The target is a DUF3800 domain-containing protein from the unclassified Parcubacteria group.

Target sequence: MIMQKLYCYVDESGQDSGSNHFVVVAVVNKDDQEELRKKIIEIENIVGAKKKWHKLRHTNRMAYLDLVLQKKVVSGEVFCAYYKKPIPYFFALVQATEKAIRQSAKEAYAVNIYVDGINKKEAKFLTNALRMSGISLPLVKSRRDESEPLIRLADMWAGCMRSALLKQKDARSIILRAKKEKYLIDMTS

Starting minibinder: MDIVEFLEKFTQNTLEALLKTALELAKSKKEKKKIIKVFLKQLSKSKKWSKKDVVEIIKSAMQ

Modelled complex:
């Protein structure tokens, strides 16, 4: 049996007290990861934006996301969900990740899952929970945004969704555009 | 996002194990109490488990 190889890059936003929601973004894609990384790095170089969302100026944030939408980098493969607090954020991570993978997978698969900012205990929890929920995965690994452009992409969309939920006009506008263009899939609704 | 529908996917034993692990990850007694409170609230909305079932799930996970 030939199994499809999937790659899932996950980041979350909103663990701080300034937000009423946890946001989870999962980028689930196939095939040539290096070509995707090159495209993201090119965008980052054009915009001058190779940092996490919270470290970037507003204009760089918007320019990055606008260019990602314009060039359709991983279009239709960015999944987002948000959860009203209080909720254990690990359960939000498991549910959002599981749902994104199931919506992406069209046949038998094995998925490598890379999550920003988790320790060994957290990775073990996610691995066990996802396997118990029926996800076919070899392992869940922590991946730092400094070394992974696809984690940085997930971080940018998670930050943008958090800002949109806080009613920031530009963030709301770009999220609505991303949904309308079918670039970003909102799993919450 | 409807967390109740997600939680209903699991068997009682699996849910107990997942809750136990989540409580072990908690950094403080206060955080553990918040996790339990959220679980009680969400699972009480479930049609799959009775109030007695929910109490037993939480008791088992705390041991």
């Amino acid at each position: 049996m030939i199994m499809q190889k999937l790659y899932c890059y996950v980041d979350e936003s909103g663990q701080d007290s300034g937000s009423n929601h946890f946001v989870v973004v999962a980028v689930v894609n196939k095939d040539d990861q290096e070509e995707l990384r090159k495209k993201i790095i090119e965008i980052e170089n054009i915009v001058g934006a190779k940092k996490k969302w919270h470290k970037l100026r507003h204009t760089n944030r918007m320019a990055y996301l606008d260019l990602v939408l314009q060039k359709k980098v991983v279009s239709g493969e960015v999944f987002c969900a948000y959860y009203k607090k209080p909720i254990p954020y690990f359960f939000a991570l498991v549910q959002a990740t599981e749902k994104a993978i199931r919506q992406s997978a069209k046949e038998a698969y094995a998925v490598n899952i890379y999550v920003d900012g988790i320790n060994k205990k957290e990775a073990k929890f996610l691995t066990n929970a996802l396997r118990m929920s029926g996800i076919s995965l070899p392992l869940v690994k922590s991946r730092r945004d400094e070394s992974e452009p696809l984690i940085r992409l997930a971080d940018m969309w998670a930050g943008c969704m958090r800002s949109a939920l806080l009613k920031q006009k530009d963030a709301r506008s770009i999220i609505l555009r991303a949904k309308k263009e079918k670039y970003l899939i909102d799993m919450t609704s | 996002m409807d967390i109740v529908e997600f939680l209903e996917k699991f068997t009682q034993n699996t849910l107990e194990a997942l809750l136990k692990t989540a409580l072990e990850l908690a950094k403080s007694k206060k955080e553990k109490k918040k996790i339990i409170k959220v679980f009680l609230k969400q699972l009480s909305k479930s049609k799959k488990w009775s109030k007695k079932d929910v109490v037993e799930i939480i008791k088992s996970a705390m041991q």

All structures and binding outcomes here are computed predictions, not laboratory measurements.

The first mutant is F10L+F39H. In the parent, which is always the best design so far, loop residue F10 lies against target M132 and S133, and F39 in helix 3 meets target F91. The pair is disfavored by the calculation, which cannot place the binder reliably. Both replacements shrink a hydrophobic surface, and either could be responsible.

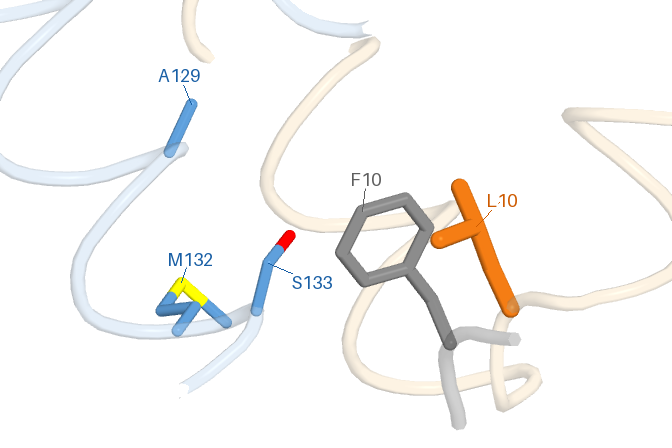
F10L beside target A129, M132 and S133, with the old side chain gray, the new one orange and the target's residues blue. Here and below, any dashes link polar atoms that lie close in one sampled model; the description keeps to bonds found in a majority of the models.

M1T+L25F alters two separate sites. Binder M1 makes a backbone hydrogen bond with target Y82 and touches Y83, Q95, K99 and T188, while L25 in helix 2 rests on target F90, K121, E122 and F125. The calculation is indifferent, so the parent stays. T1 keeps the backbone bond, adds another to the Y82 backbone and otherwise retains only Y83, while F25 loses F90. The new bond may offset the lost packing.

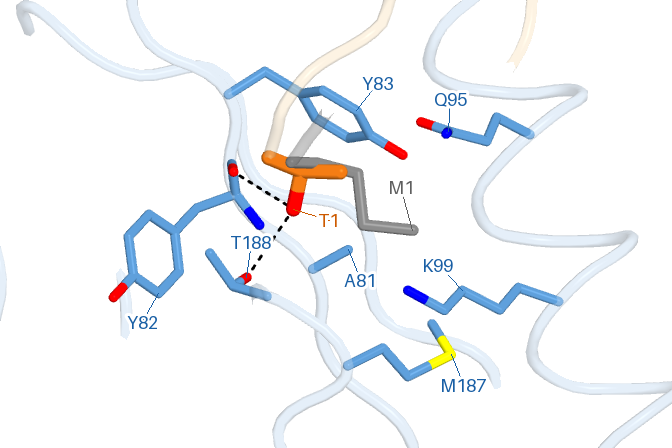
M1T among target Y82, Y83, Q95, K99 and T188.

L18V shortens a helix 2 side chain that contacts target F91, F125 and A129. This mutant is disfavored, and its position on the target becomes uncertain. Valine probably fills this hydrophobic patch less well, and its β-branch is less suited to a helix.

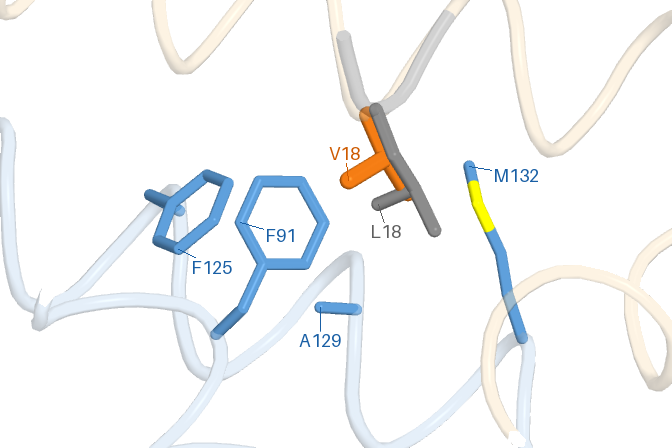
L18V near target F91, F125, A129 and M132.

F10M swaps the ring beside target M132 and S133 for a flexible chain. The calculation disfavors it and finds no dependable binding arrangement. Hydrophobicity alone seems insufficient here, and the broad, rigid ring may be what matters.

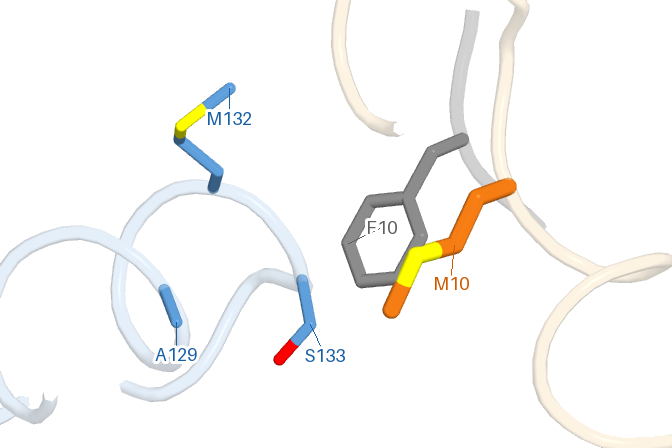
F10M beside target A129, M132 and S133.

M1Y puts a ring at the binder's N-terminus, where methionine bonds to target Y82 and touches Y83, Q95, K99 and T188. The mutant is neither favored nor disfavored and is not kept. Y1 preserves the backbone bond, trades Q95 for A81 and adds a hydrogen bond to the target M187 backbone. Position 1 appears tolerant, perhaps because its bond with Y82 needs no particular side chain.

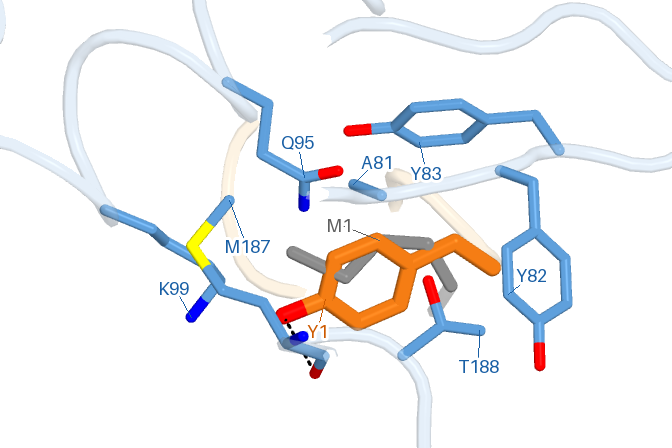
M1Y among target A81, Y82, Y83, K99, M187 and T188.

T14K lengthens a helix 2 residue that touches target M132. It is strongly favored by the calculation and becomes the parent. K14 still touches only M132, while binder I3 gains target A92 and binder I35 loses target P88. These contacts do not explain so large a gain, though lysine does suit a helix better than threonine and can lay its long hydrocarbon stem against methionine.

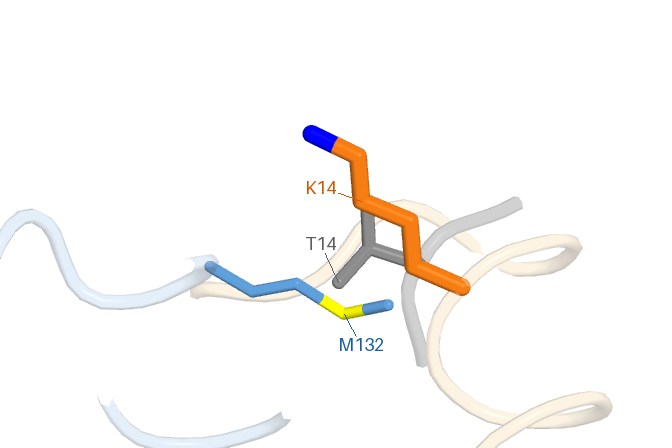
T14K next to target M132.

L18W enlarges the leucine that now touches target F91, F125, A129 and M132. The calculation strongly disfavors it and cannot settle on a placement. With valine also faring worse, this site seems to need a close fit, which the bulky indole probably overfills.

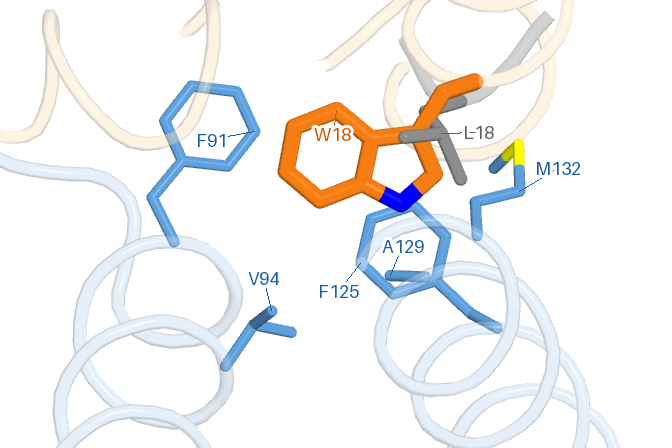
L18W among target F91, V94, F125, A129 and M132.

D2Y replaces the loop residue just before helix 1, whose backbone hydrogen-bonds to target Q95. This replacement is strongly disfavored. The bond survives, but binder I3 loses target Q95 and binder L18 loses target F125. Aspartate often caps the start of a helix, so removing it may unsettle the binder itself.

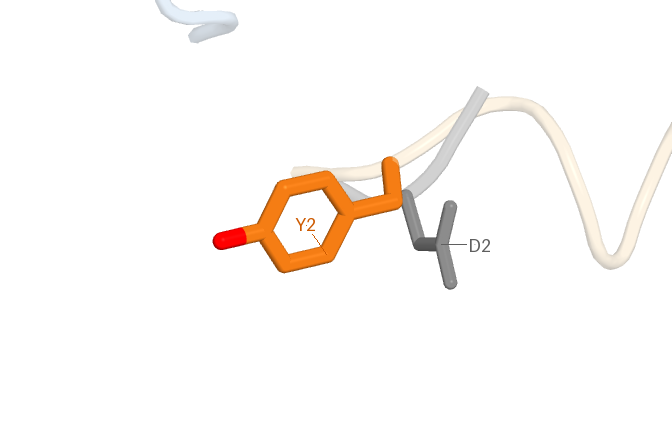
D2Y, with no target residue close enough to be drawn.

F10S+V38I changes the ring against target M132 and a helix 3 valine on the target loop of P86, I87 and P88. The calculation strongly disfavors the combination. S10 has no lasting contact, I38 loses I87, and binder D2 and I3 both lose target Q95. Binder K14 gains a salt bridge with target E98 and a hydrogen bond to S133, which evidently do not compensate. Losing the ring is a plausible cause, given F10M, but V38I may contribute.

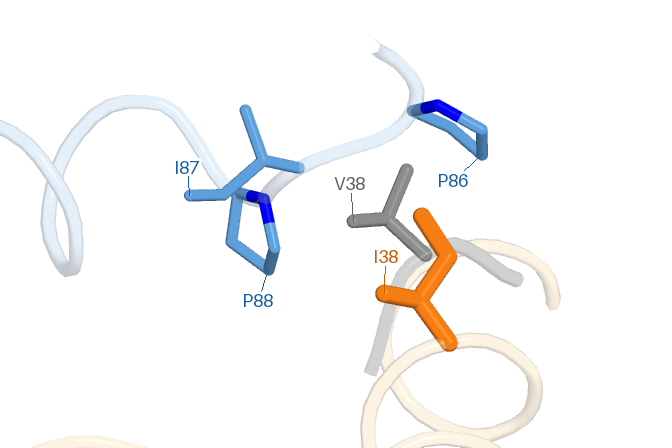
V38I against target P86, I87 and P88.

I3V trims a helix 1 residue surrounded by target Y83, I87, P88, F91, A92 and Q95. Small as it is, the replacement is strongly disfavored. V3 retains Y83, I87 and F91 but no longer reaches the others, suggesting that this pocket needs a longer side chain.

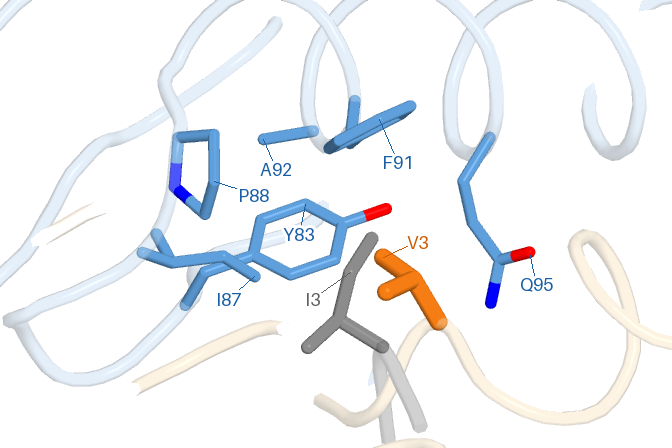
I3V among target Y83, I87, P88, F91, A92 and Q95.

L15W+K41H acts at the edge of the interface, where binder L15 only grazes target F91 and binder K41 grazes target P86. The mutant is strongly disfavored by the calculation. W15 finds no consistent partner, H41 remains marginal, and binder I3 loses target Q95. The contacts say little about why, and a disturbance of the binder's own fold is possible.

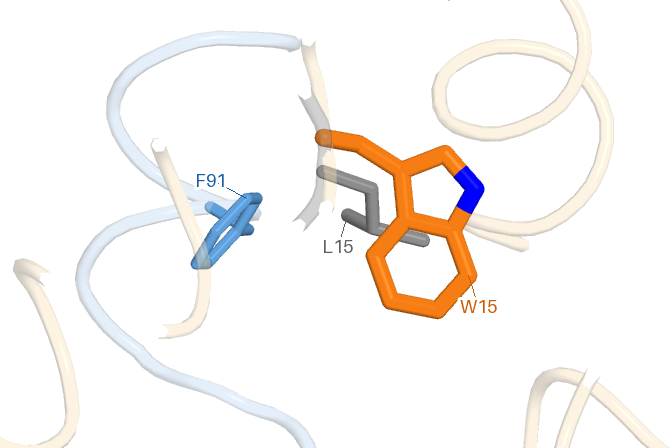
L15W near target F91.

F6A+L18F removes the helix 1 ring lying on target V94 and Q95, and puts a ring in place of the leucine against target F91, F125, A129 and M132. The calculation strongly disfavors this mutant and leaves its docking unresolved. A gap at position 6 and crowding at position 18 are both plausible, and cannot be separated.

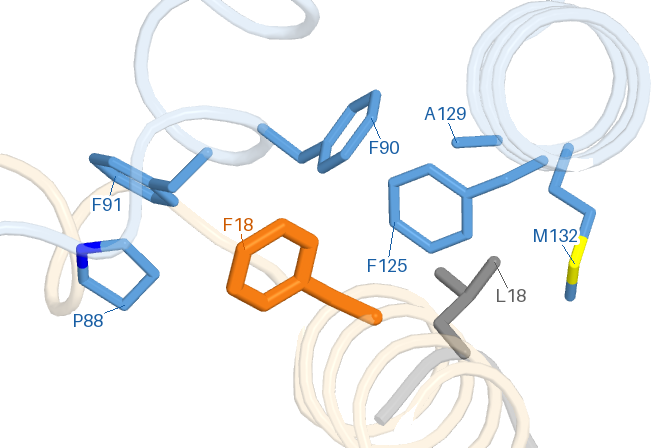
L18F near target F90, F91, F125, A129 and M132.

D2L returns to the aspartate whose backbone bonds to target Q95. Leucine is disfavored here. The bond again persists, while binder M1 loses target K99. Both replacements at this position remove the carboxylate, consistent with a role for its charge or its helix capping.

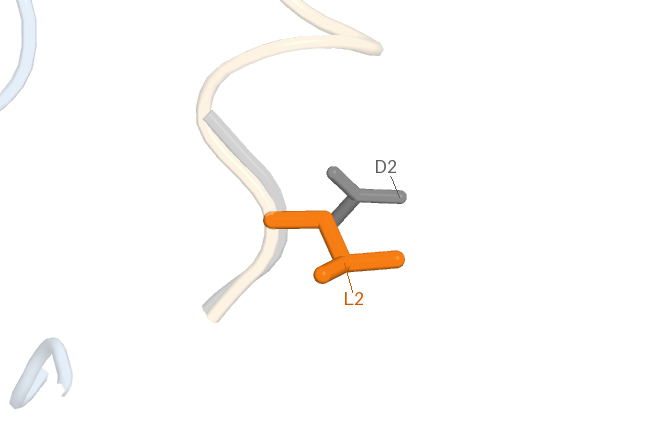
D2L, with no target residue near enough to be shown.

T21N changes a helix 2 residue touching target F125. The calculation favors it, and it joins K14 in the parent. N21 reaches both F90 and F125. Binder A17, L18 and A22 gain target M132, F90 and F91 respectively, while binder I3, L7 and L18 lose target A92, F91 and F125. Helix 2 seems to settle differently against the aromatic patch, perhaps helped by the flat amide lying against the rings.

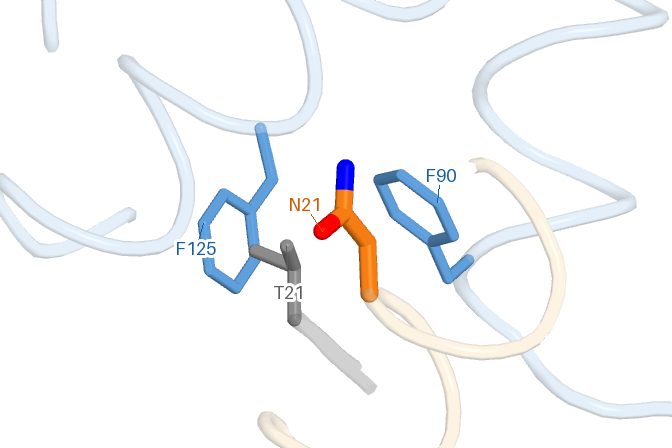
T21N beside target F90 and F125.

K14F+V38I replaces the lysine on target M132 and the valine now touching target P86 and P88. This pairing is strongly disfavored, and no trustworthy complex emerges. Added hydrophobic bulk does not help here, although neither replacement is tested alone.

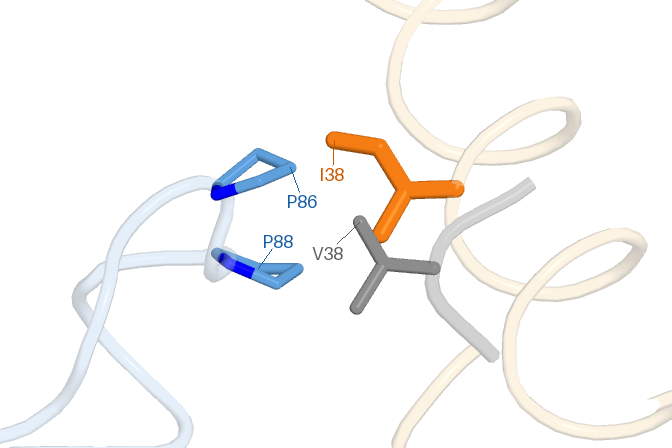
V38I beside target P86 and P88.

I35A shrinks a helix 3 residue that again rests on target P88. The calculation disfavors the mutant. A35 still touches P88 and binder V38 gains target I87, but binder M1 loses target K99 and M187, and binder A17 loses target M132. These distant losses suggest that isoleucine helps hold the binder's overall position.

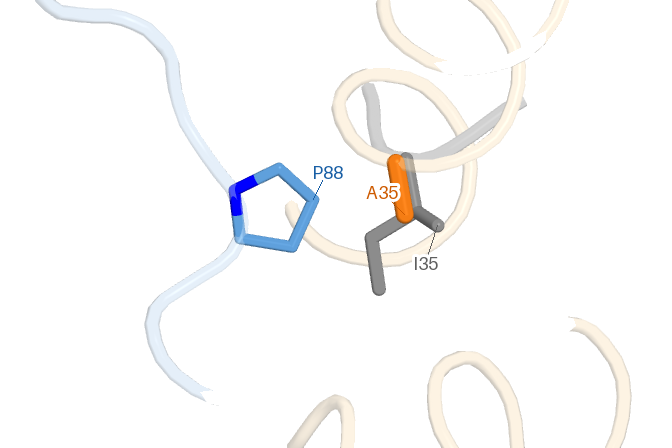
I35A next to target P88.

I3L+L7F alters helix 1, where I3 now touches only target Y83 and I87, and L7 has no persistent target contact. The mutant is favored by the calculation and is kept. L3 gives up Y83 but contacts I87, F91 and Q95, and F7 meets F91. Binder A22 also gains target F90, and binder I35 gains target F91. Fuller enclosure of F91 is a likely reason, though the credit cannot be divided between the replacements.

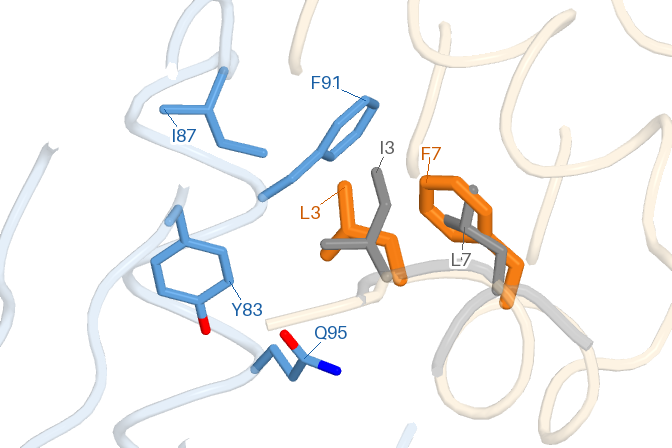
I3L+L7F near target Y83, I87, F91 and Q95.

The best design overall is I3L+L7F+T14K+T21N. The calculation strongly favors it over the starting minibinder and models its interface with confidence.

Final sequence: MDLVEFFEKFTQNKLEALLKNALELAKSKKEKKKIIKVFLKQLSKSKKWSKKDVVEIIKSAMQ

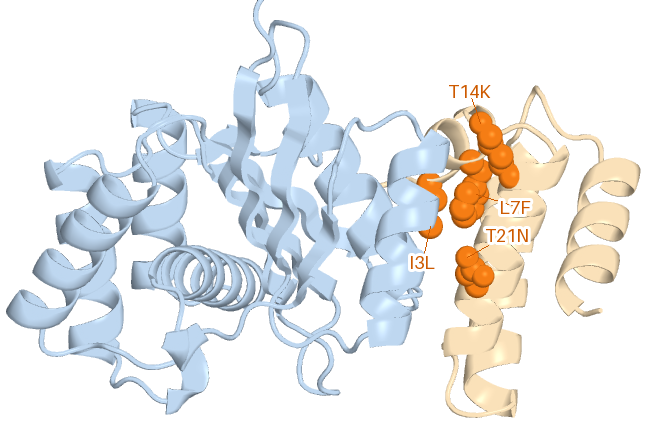
The final complex, with the target pale blue, the binder pale orange and side chains that differ from the start as orange spheres.

For this target, the predictions favor a closely fitted, mostly hydrophobic surface around its F90, F91 and F125. Binder L3, F7, L18, A22, I35 and F39 surround target F91, while N21 and L25 cover target F90 and F125. Position 3 does best with an aliphatic side chain larger than valine, position 18 with leucine, and position 35 with isoleucine over alanine. Near target M132, the preferred residues are phenylalanine at binder position 10 and lysine at 14. Binder F6 covers target V94 and Q95, and V38 meets target P86 and P88, though neither is varied alone.

Around this core, the modelled backbone of binder residues 1 and 2 bonds to target Y82 and Q95, and binder K9 and E24 form salt bridges with target E98 and K121. Position 1 tolerates variety, whereas position 2 prefers aspartate. The predictions argue against shortening position 3 or 35, resizing position 18, removing the ring at position 10, or putting a large hydrophobic side chain at position 2.